# Changes to a nanobody against a Pigmentibacter FlbD protein

The target was a flagellar FlbD family protein from Pigmentibacter.

Target sequence: MIKLTRIDGTEIFLNHMNIQWIECIPDTTITVMNGARIIVKEKIEEVLNLIRVELKIEQQLTVASPENYFLNTKFENEEKSSQKT

Starting nanobody, numbered sequentially along the chain: DVQLVESGGGLVNPGGSLRLSCAASGRTSSIAITGWFRQAPGKEREFVVAIVSDFVPKDAVSLEGRFTISRDNAKNTVYLQINSLRPEDTAVYYCASSTRFYPYGPYPPENYDYWGQGTLVTVSS

Computed backbone of the complex, before any changes:
């Protein structure tokens, strides 16, 4: 779960695995798997950073591979994660 | 709509360098991702690298130490620096952009909404 702030200032907890895509219109608009759209105050980089922290991945700020932004950064943070160490 | 124009291609010797430019115009504030692709003669178009557009870049990111992407927000321009050029780098280089960023999805060419016309890079053999 990641904590985001709706445009009206209320908090939402989102299962990041449900995110299909993110748009900038100009506010960050998250479309989830069921087609619902959530407009949040966080910029796209902040949303991606929250997901990275939740997945315990080393920092990645750009796309370096054609397959998947987060799958190409390796999810297993060895000793501290729970893959845990 | 968004329009993309590449420039900076040319003929270079092996070991040389080029900087490609992708100038964006139109509704550029809606761009979530800008990427570079290349297509060698007789081959499929292949992904090179991309950058998330809302990030204010201070550093270029290099895939193999030879390719570096950067952005100048004041000019709405994304750059691809190509160093240590080899004959196999000969291709038409395209920039592409999308209004959608897919954190868990693939980035095939069909996920990009806008394309430039391409700029030819030729590395002599």
């Amino acid at each position: 779960m990641i904590k985001l702030t709706r445009i009206d200032g209320t908090e939402i907890f989102l299962n990041h695995m449900n995110i299909q895509w993110i748009e900038c219109i100009p506010d960050t608009t998250i479309t989830v798997m069921n087609g619902a759209r959530i407009i949040v105050k966080e910029k796209i980089e902040e949303v991606l950073n929250l997901i990275r922290v939740e997945l315990k991945i080393e920092q990645q700020l750009t796309v370096a591979s054609p397959e998947n932004y987060f799958l190409n950064t390796k999810f297993e943070n060895e000793e501290k994660s729970s893959q845990k160490t | 709509d968004v329009q993309l124009v590449e420039s900076g291609g040319g003929l270079v010797n092996p070991g040389g360098s080029l900087r490609l430019s992708c100038a964006a115009s139109g509704r550029t504030s809606s761009i979530a991702i800008t990427g570079w692709f290349r297509q060698a003669p007789g081959k499929e178009r292949e992904f090179v690298v991309a950058i998330v557009s809302d990030f204010v870049p201070k550093d270029a990111v290099s895939l193999e130490g030879r390719f570096t992407i950067s952005r100048d927000n004041a000019k709405n321009t994304v750059y691809l620096q190509i160093n240590s050029l080899r004959p196999e780098d000969t291709a038409v280089y395209y920039c592409a952009s999308s209004t959608r960023f897919y954190p868990y999805g693939p980035y095939p060419p069909e996920n990009y909404d806008y394309w430039g016309q391409g700029t030819l890079v030729t590395v002599s053999s």

All structures and changes in binding were computed from predicted interfaces, not measured.

Round 1. Glutamate went in place of Arg100 in the binder's CDR3. The arginine had rested against target Trp21 and formed a salt bridge with Glu23. Relative to the starting design, the variant was predicted to bind far worse and was dropped. It could not be placed reliably on the target, probably because the change turned an attraction to Glu23 into a repulsion.

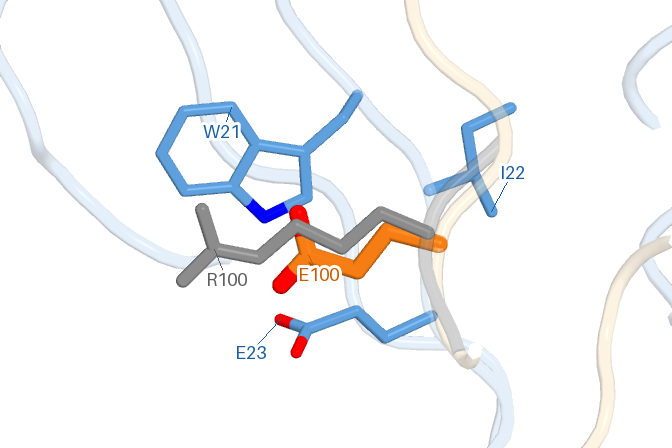
Glutamate (orange) in place of Arg100 (gray), overlaid on the earlier pose, with target Trp21, Ile22 and Glu23 (blue). Dashes in these pictures mark polar contacts in a single prediction; the text counts only contacts that most of the models share.

Round 2. Histidine went in place of Phe55, a CDR2 residue lying against target Glu45 and Leu61. This strengthened the predicted association, and the variant became the working design. His55 kept the contact with Glu45 and gave up Leu61. A polar ring able to donate hydrogen bonds was probably a better neighbor for a carboxylate than a phenyl ring.

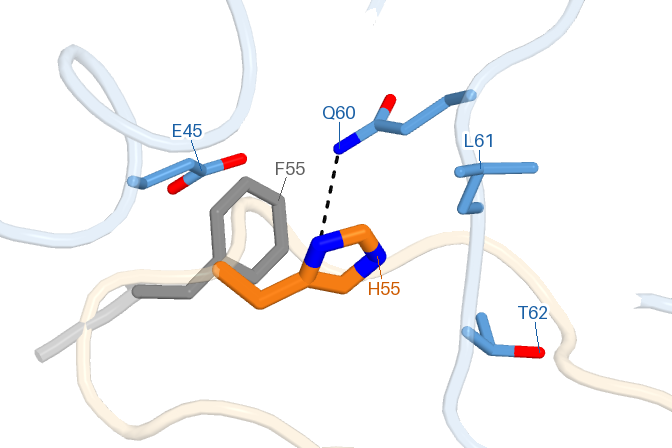
Histidine in place of Phe55, with target Glu45, Gln60, Leu61 and Thr62.

Round 3. Lysine was tried in place of Phe101 in CDR3. The phenylalanine had nestled against target Ile44, Leu48 and Tyr69, with a backbone hydrogen bond to Ile22. Computed binding was much weaker, and the change was discarded. No dependable binding mode emerged. The likely trouble was the loss of a large nonpolar ring from a greasy site that offered little to a charge.

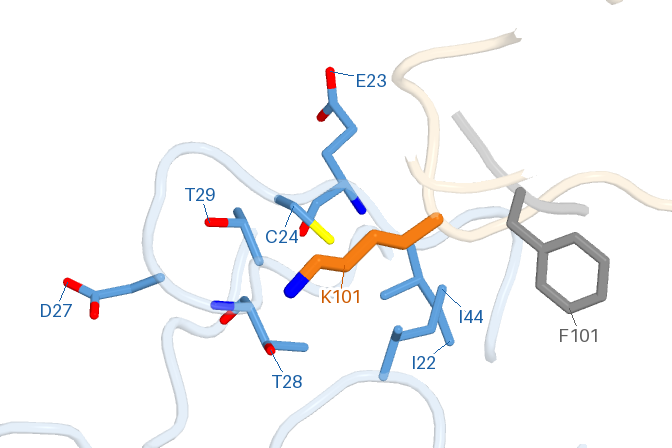
Lysine in place of Phe101, overlaid on the earlier pose, with target Ile22, Glu23 and Ile44.

Round 4. Two changes came together: tyrosine in place of Asp54, which touched target Ile44 from CDR2, and histidine in place of Arg100, the partner of target Trp21 and Glu23. The pair was predicted to be about neutral for affinity and was not kept. The binder moved, with Tyr54 spreading over target Ile44, Glu45 and Leu48, while His100 held its neighbors without the salt bridge. A gain at one site may have offset a loss at the other, but the pair could not establish that.

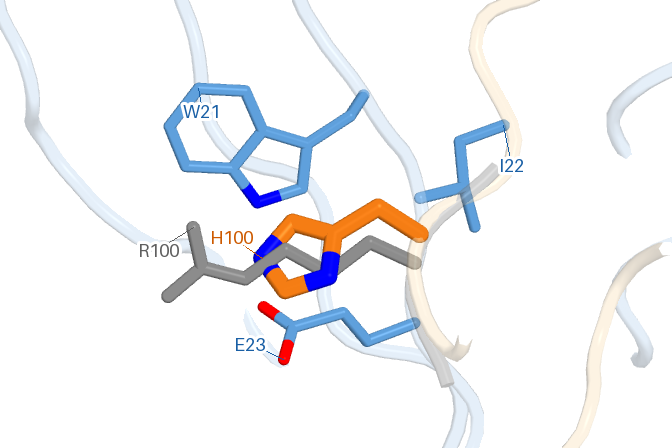
Histidine in place of Arg100, with target Trp21, Ile22 and Glu23.

Round 5. Phenylalanine alone went in place of Arg100, again removing the side chain that met target Trp21 and Glu23. The variant was expected to lose a great deal of affinity, so arginine stayed. Phe100 still lay against both residues in a shifted complex, but could not pair with the acid. Covering that surface was apparently not enough.

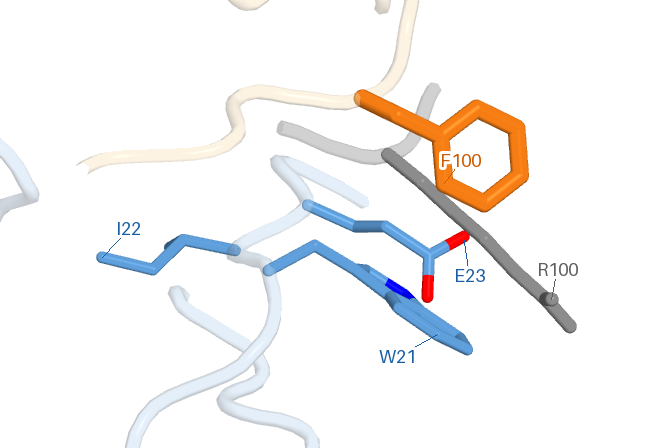
Phenylalanine in place of Arg100, with target Trp21, Ile22 and Glu23.

Round 6. Tryptophan was put in place of Arg100, beside the same target Trp21 and Glu23. By prediction it bound far worse than the working design, and it was set aside. The indole touched both residues without a salt bridge. The binder resettled, gaining contact with target Phe70 but losing the backbone hydrogen bond from its Ala50 to target Val63. Extra aromatic bulk seemed a poor substitute for the charge.

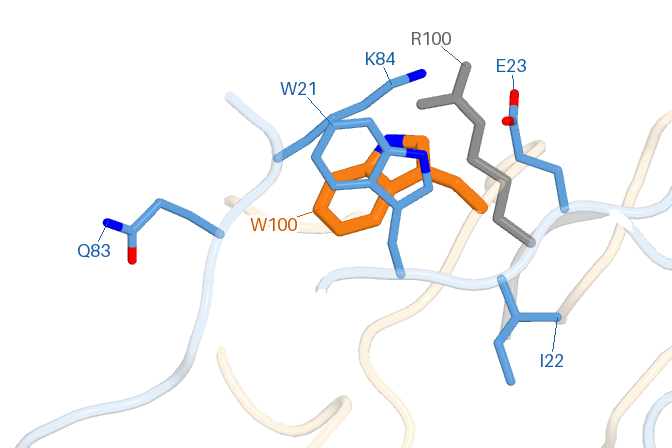
Tryptophan in place of Arg100, with target Trp21, Ile22 and Glu23.

Round 7. Serine went in place of Arg100, trading the long side chain that reached target Trp21 and Glu23 for a short polar one. The modelled association weakened greatly, and the change was dropped. Ser100 only grazed target residues 21 to 23, and binder Asp54 sat near the like-charged target Glu45. Serine presumably lacked both the reach and the charge for this site.

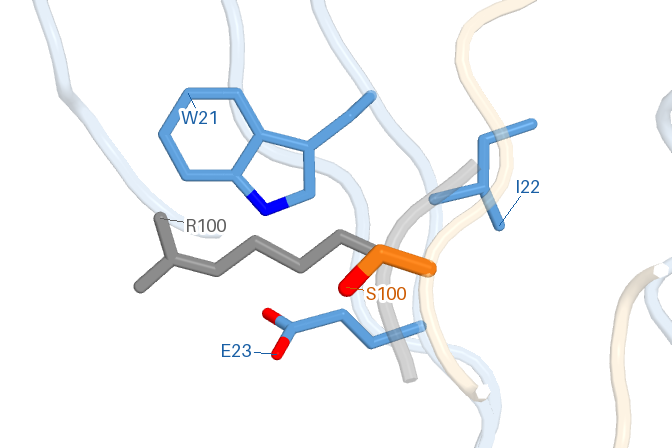
Serine in place of Arg100, with target Trp21, Ile22 and Glu23.

Round 8. Isoleucine went in place of Ser30 in CDR1, and glutamine in place of Tyr107 in CDR3. The serine had just brushed target Cys24, while the tyrosine touched Val63 and made a backbone hydrogen bond to Pro66. Computed binding was essentially unaltered, and neither change was kept. Ile30 remained peripheral and Gln107 only skimmed target Pro66 and Glu67. A new backbone hydrogen bond between binder Pro103 and target Phe70 may have helped cover the loss.

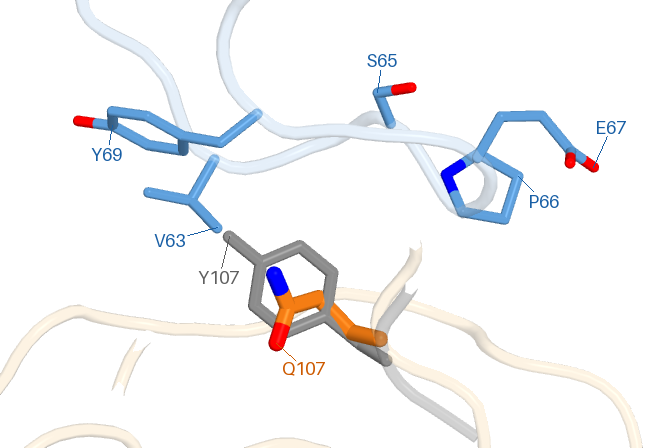
Glutamine in place of Tyr107, with target Val63, Pro66, Glu67 and Tyr69.

Round 9. Isoleucine was tried in place of Pro57, a CDR2 residue with no consistent contact with the target. The change was predicted to enhance affinity and entered the working design. Ile57 met target Tyr69, and the complex rearranged. Binder Ser53 now hydrogen-bonded to target Glu45 and His55 to that residue's backbone, while framework Phe47 left target Val63, Ser65 and Pro66. Removing the proline may have freed the loop to settle around Glu45, besides adding a hydrophobic contact.

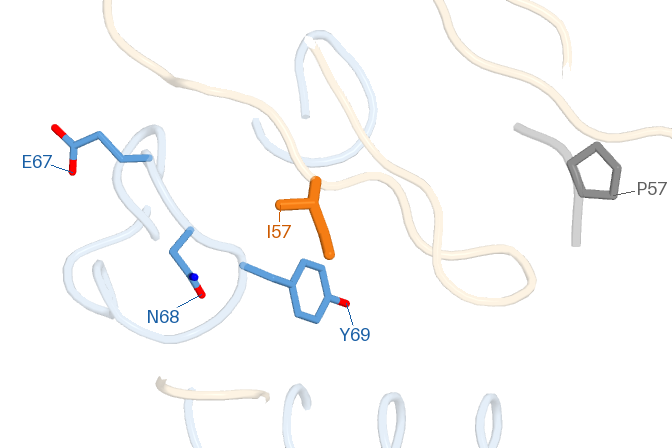
Isoleucine in place of Pro57, with the old binder overlaid on the new pose and target Glu67, Asn68 and Tyr69.

Round 10. Asparagine went in place of Phe101 and alanine in place of Tyr104, both in CDR3. Phe101 now lay against target Leu48 and Phe70, still bonded to the Ile22 backbone. Tyr104 hydrogen-bonded to target His16 and also touched Met17 and Leu71. The variant was expected to lose much affinity and was discarded. Its position on the target was uncertain. Stripping both rings probably removed too much nonpolar contact, though their shares could not be separated.

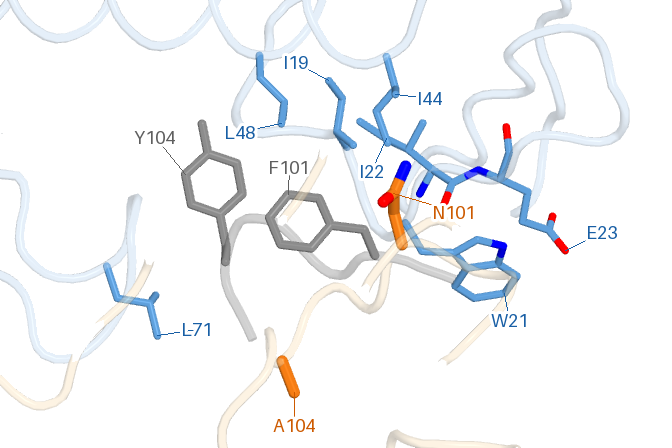
Asparagine in place of Phe101 and alanine in place of Tyr104, overlaid on the earlier pose, with target Ile19, Ile22, Leu48 and Leu71.

Round 11. Alanine went in place of Pro103, whose ring sat in CDR3 against target Ile19, Ile22 and Phe70. The variant was predicted to bind far worse than the working design, so proline stayed. In an altered pose, Ala103 made a backbone hydrogen bond to target Gln20 and touched Tyr69 and Phe70, but left both isoleucines. Despite these new contacts, the proline's nonpolar fit and its restraint on the loop were probably worth more.

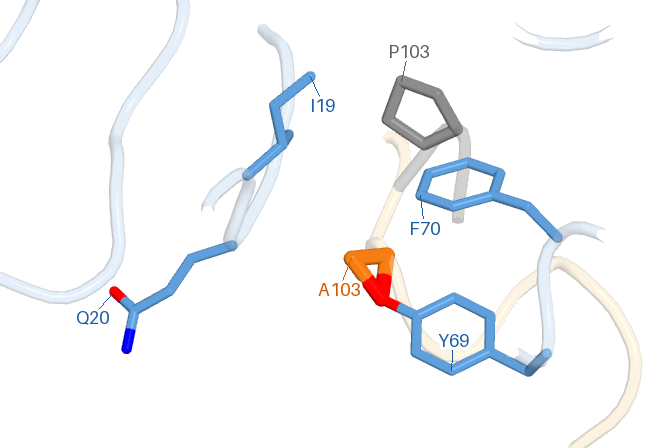
Alanine in place of Pro103, with the old binder overlaid on the new pose and target Ile19, Gln20, Tyr69 and Phe70.

Round 12. Arginine was put in place of Thr99, a CDR3 residue at the fringe of target Ile22, Glu23 and Cys24. This did not appreciably alter the predicted association and was not retained. Arg99 stayed just as marginal, although the binder shifted and its His55 found a hydrogen bond to target Arg52. The added charge formed no salt bridge with Glu23, which may be why it brought nothing.

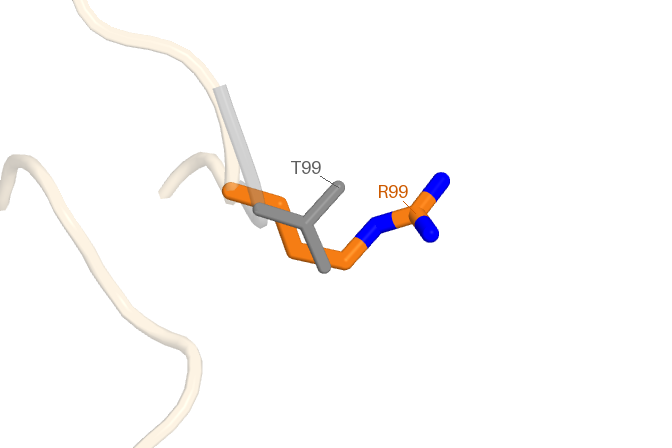
Arginine in place of Thr99, with no target residue near enough to be drawn.

Round 13. Alanine went in place of Ser53, which touched target Glu45 from CDR2 and hydrogen-bonded to it. Computed binding was about the same, and serine stayed. With some movement of the binder, Ala53 kept the contact without the hydrogen bond, suggesting that the hydroxyl contributed little on balance.

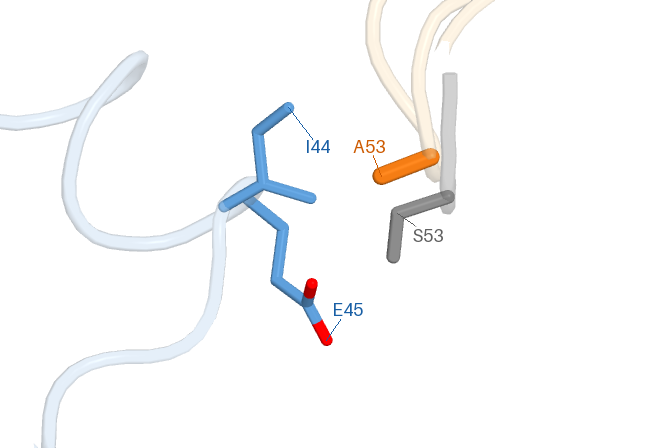
Alanine in place of Ser53, with target Ile44 and Glu45.

Round 14. Asparagine was then tried in place of Ser53, against the same target Glu45. The change was predicted to reduce affinity and was dropped. Asn53 still hydrogen-bonded to Glu45 but no longer fitted closely against it, and the complex shifted. Even a new salt bridge between binder Lys58 and target Glu76 did not compensate. Since alanine had been tolerated, small size seemed to matter more here than hydrogen bonding.

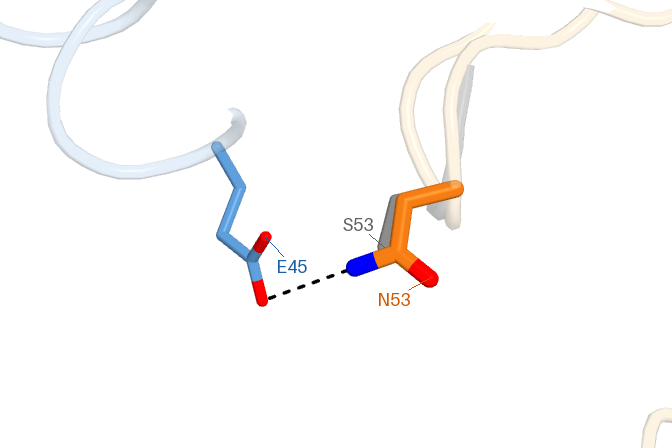
Asparagine in place of Ser53, with the old binder overlaid on the new pose and target Glu45.

Round 15. Serine went in place of Phe101, the ring against target Leu48 and Phe70, and histidine in place of Tyr104, which met target His16, Met17 and Leu71. A large loss of affinity was expected, and both changes were discarded. The prediction gave no trustworthy complex. Removing the hydrophobic ring at 101 was a plausible cause, given round 3, but His104 could also have contributed.

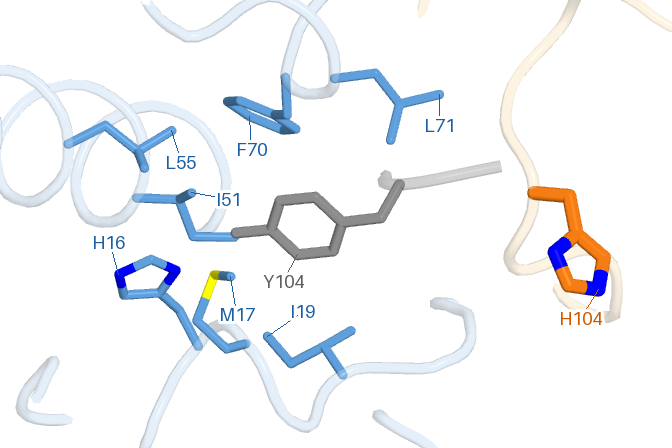
Histidine in place of Tyr104, overlaid on the earlier pose, with target His16, Met17, Ile19 and Leu71.

Round 16. Tryptophan in place of Arg100 was combined with serine in place of Pro103. The arginine had paired with target Glu23 beside Trp21, and the proline had touched Ile19, Ile22 and Phe70. Predicted binding was far worse than for the working design, which stood. The variant could not be docked with any certainty. Each position had already proved sensitive alone, so losing the salt bridge and the proline may both have counted.

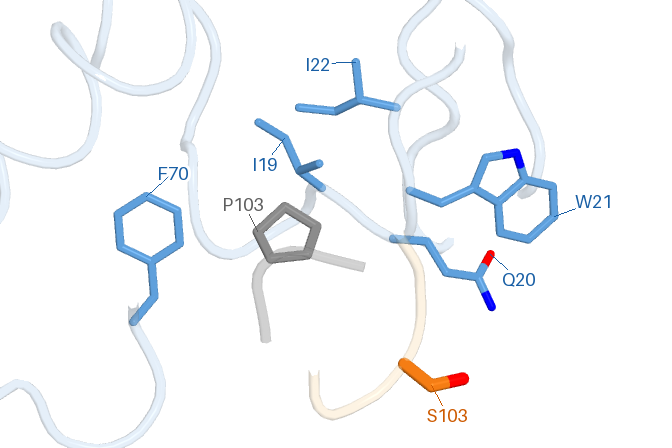
Serine in place of Pro103, overlaid on the earlier pose, with target Ile19, Ile22 and Phe70.

Round 17. Asparagine went in place of Lys58, a CDR2 residue with no lasting hold on the target. The modelled association was essentially unchanged, and lysine remained. The binder moved, and Asn58 came only into glancing contact with target Asn72. Apparently neither side chain did much in this arrangement.

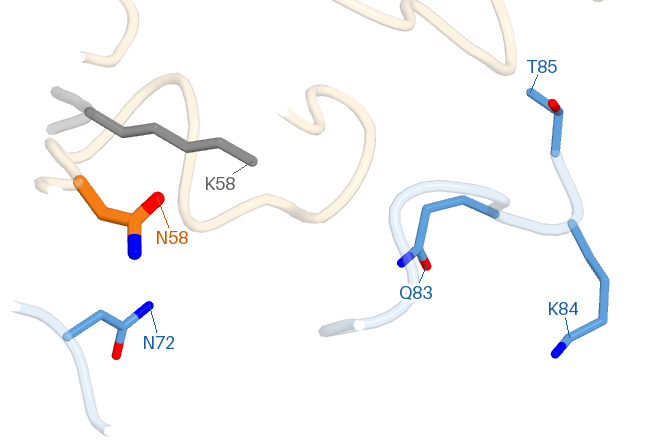
Asparagine in place of Lys58, with target Asn72, Gln83, Lys84 and Thr85.

Round 18. Methionine was tried in place of Tyr102, which leaned on target Trp21 from CDR3. Computed binding was weaker, so the change was dropped. In the shifted complex, Met102 hardly reached target Gln20 and Trp21. A flexible chain probably could not match the broad face that an aromatic ring offered the indole.

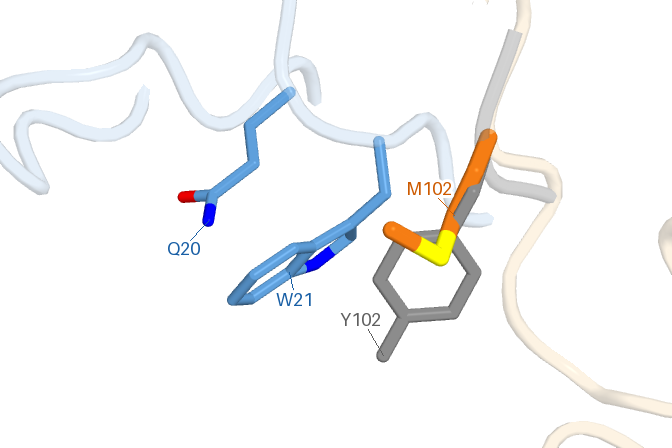
Methionine in place of Tyr102, with target Gln20 and Trp21.

Round 19. Leucine went in place of Tyr104, and phenylalanine in place of Tyr107. Tyr104 had hydrogen-bonded to target His16 and touched Met17 and Leu71, whereas Tyr107 by now had no steady partner. The pair was predicted to enhance affinity and became the working design. Leu104 kept only Met17, and Phe107 settled against target Asn72 and Thr73. The complex rearranged, with binder Asp54 and Val56 making backbone hydrogen bonds to target Glu78 and Glu76, respectively. This strand-like pairing may have outweighed the lost bond to His16, but neither change could be credited alone.

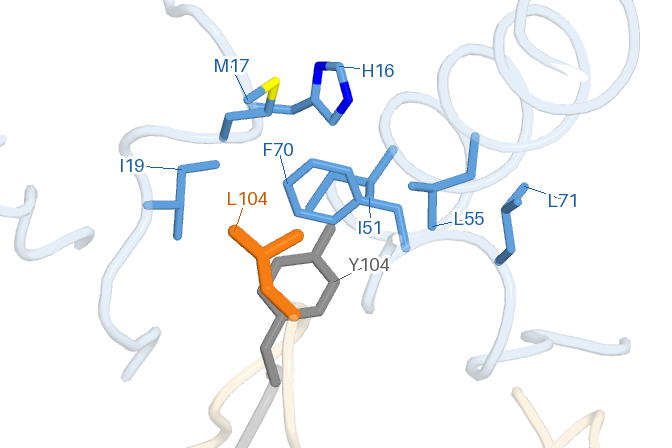
Leucine in place of Tyr104, with target His16, Met17, Ile19 and Leu71.

That variant was the best overall, carrying His55, Ile57, Leu104 and Phe107. Its interface was confidently modelled, and it was predicted to bind far better than the starting nanobody.

Final sequence: DVQLVESGGGLVNPGGSLRLSCAASGRTSSIAITGWFRQAPGKEREFVVAIVSDHVIKDAVSLEGRFTISRDNAKNTVYLQINSLRPEDTAVYYCASSTRFYPLGPFPPENYDYWGQGTLVTVSS

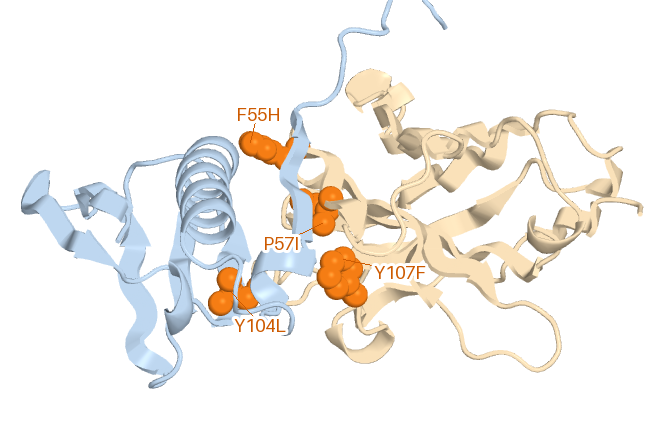
The whole final complex, with the target pale blue, the binder pale orange and the side chains that differ from the start as orange spheres.

The predictions favored a binder anchored by CDR3 residues 100 to 103. Position 100 wanted arginine, lying against target Trp21 and pairing with Glu23. Position 101 wanted phenylalanine, which ended against target Leu48 and Phe75 with its backbone bonded to Ile22. Position 102 favored an aromatic ring on target Trp21, and position 103 a proline by target Ile19. Leucine at 104 and phenylalanine at 107 were favored as a pair, meeting target Met17 and Asn72 to Thr73, respectively.

In CDR2, the predictions favored a small residue at 53 and histidine at 55, both against target Glu45, and isoleucine over proline at 57. In the final complex, Ile57 touched target Phe75, the backbone of binder residues 54 to 60 paired with target residues 72 to 78, and Lys58 formed a salt bridge with target Glu76. Contacts with that part of the target varied between rounds, so they were less certain than those around Trp21.

The changes to avoid, on these predictions, were an acid, a serine or a large aromatic at 100, a charged or polar residue at 101, loss of the ring at 102 or 103, and a larger side chain such as asparagine at 53. The changes tried at peripheral positions 30, 58 and 99 brought no predicted gain.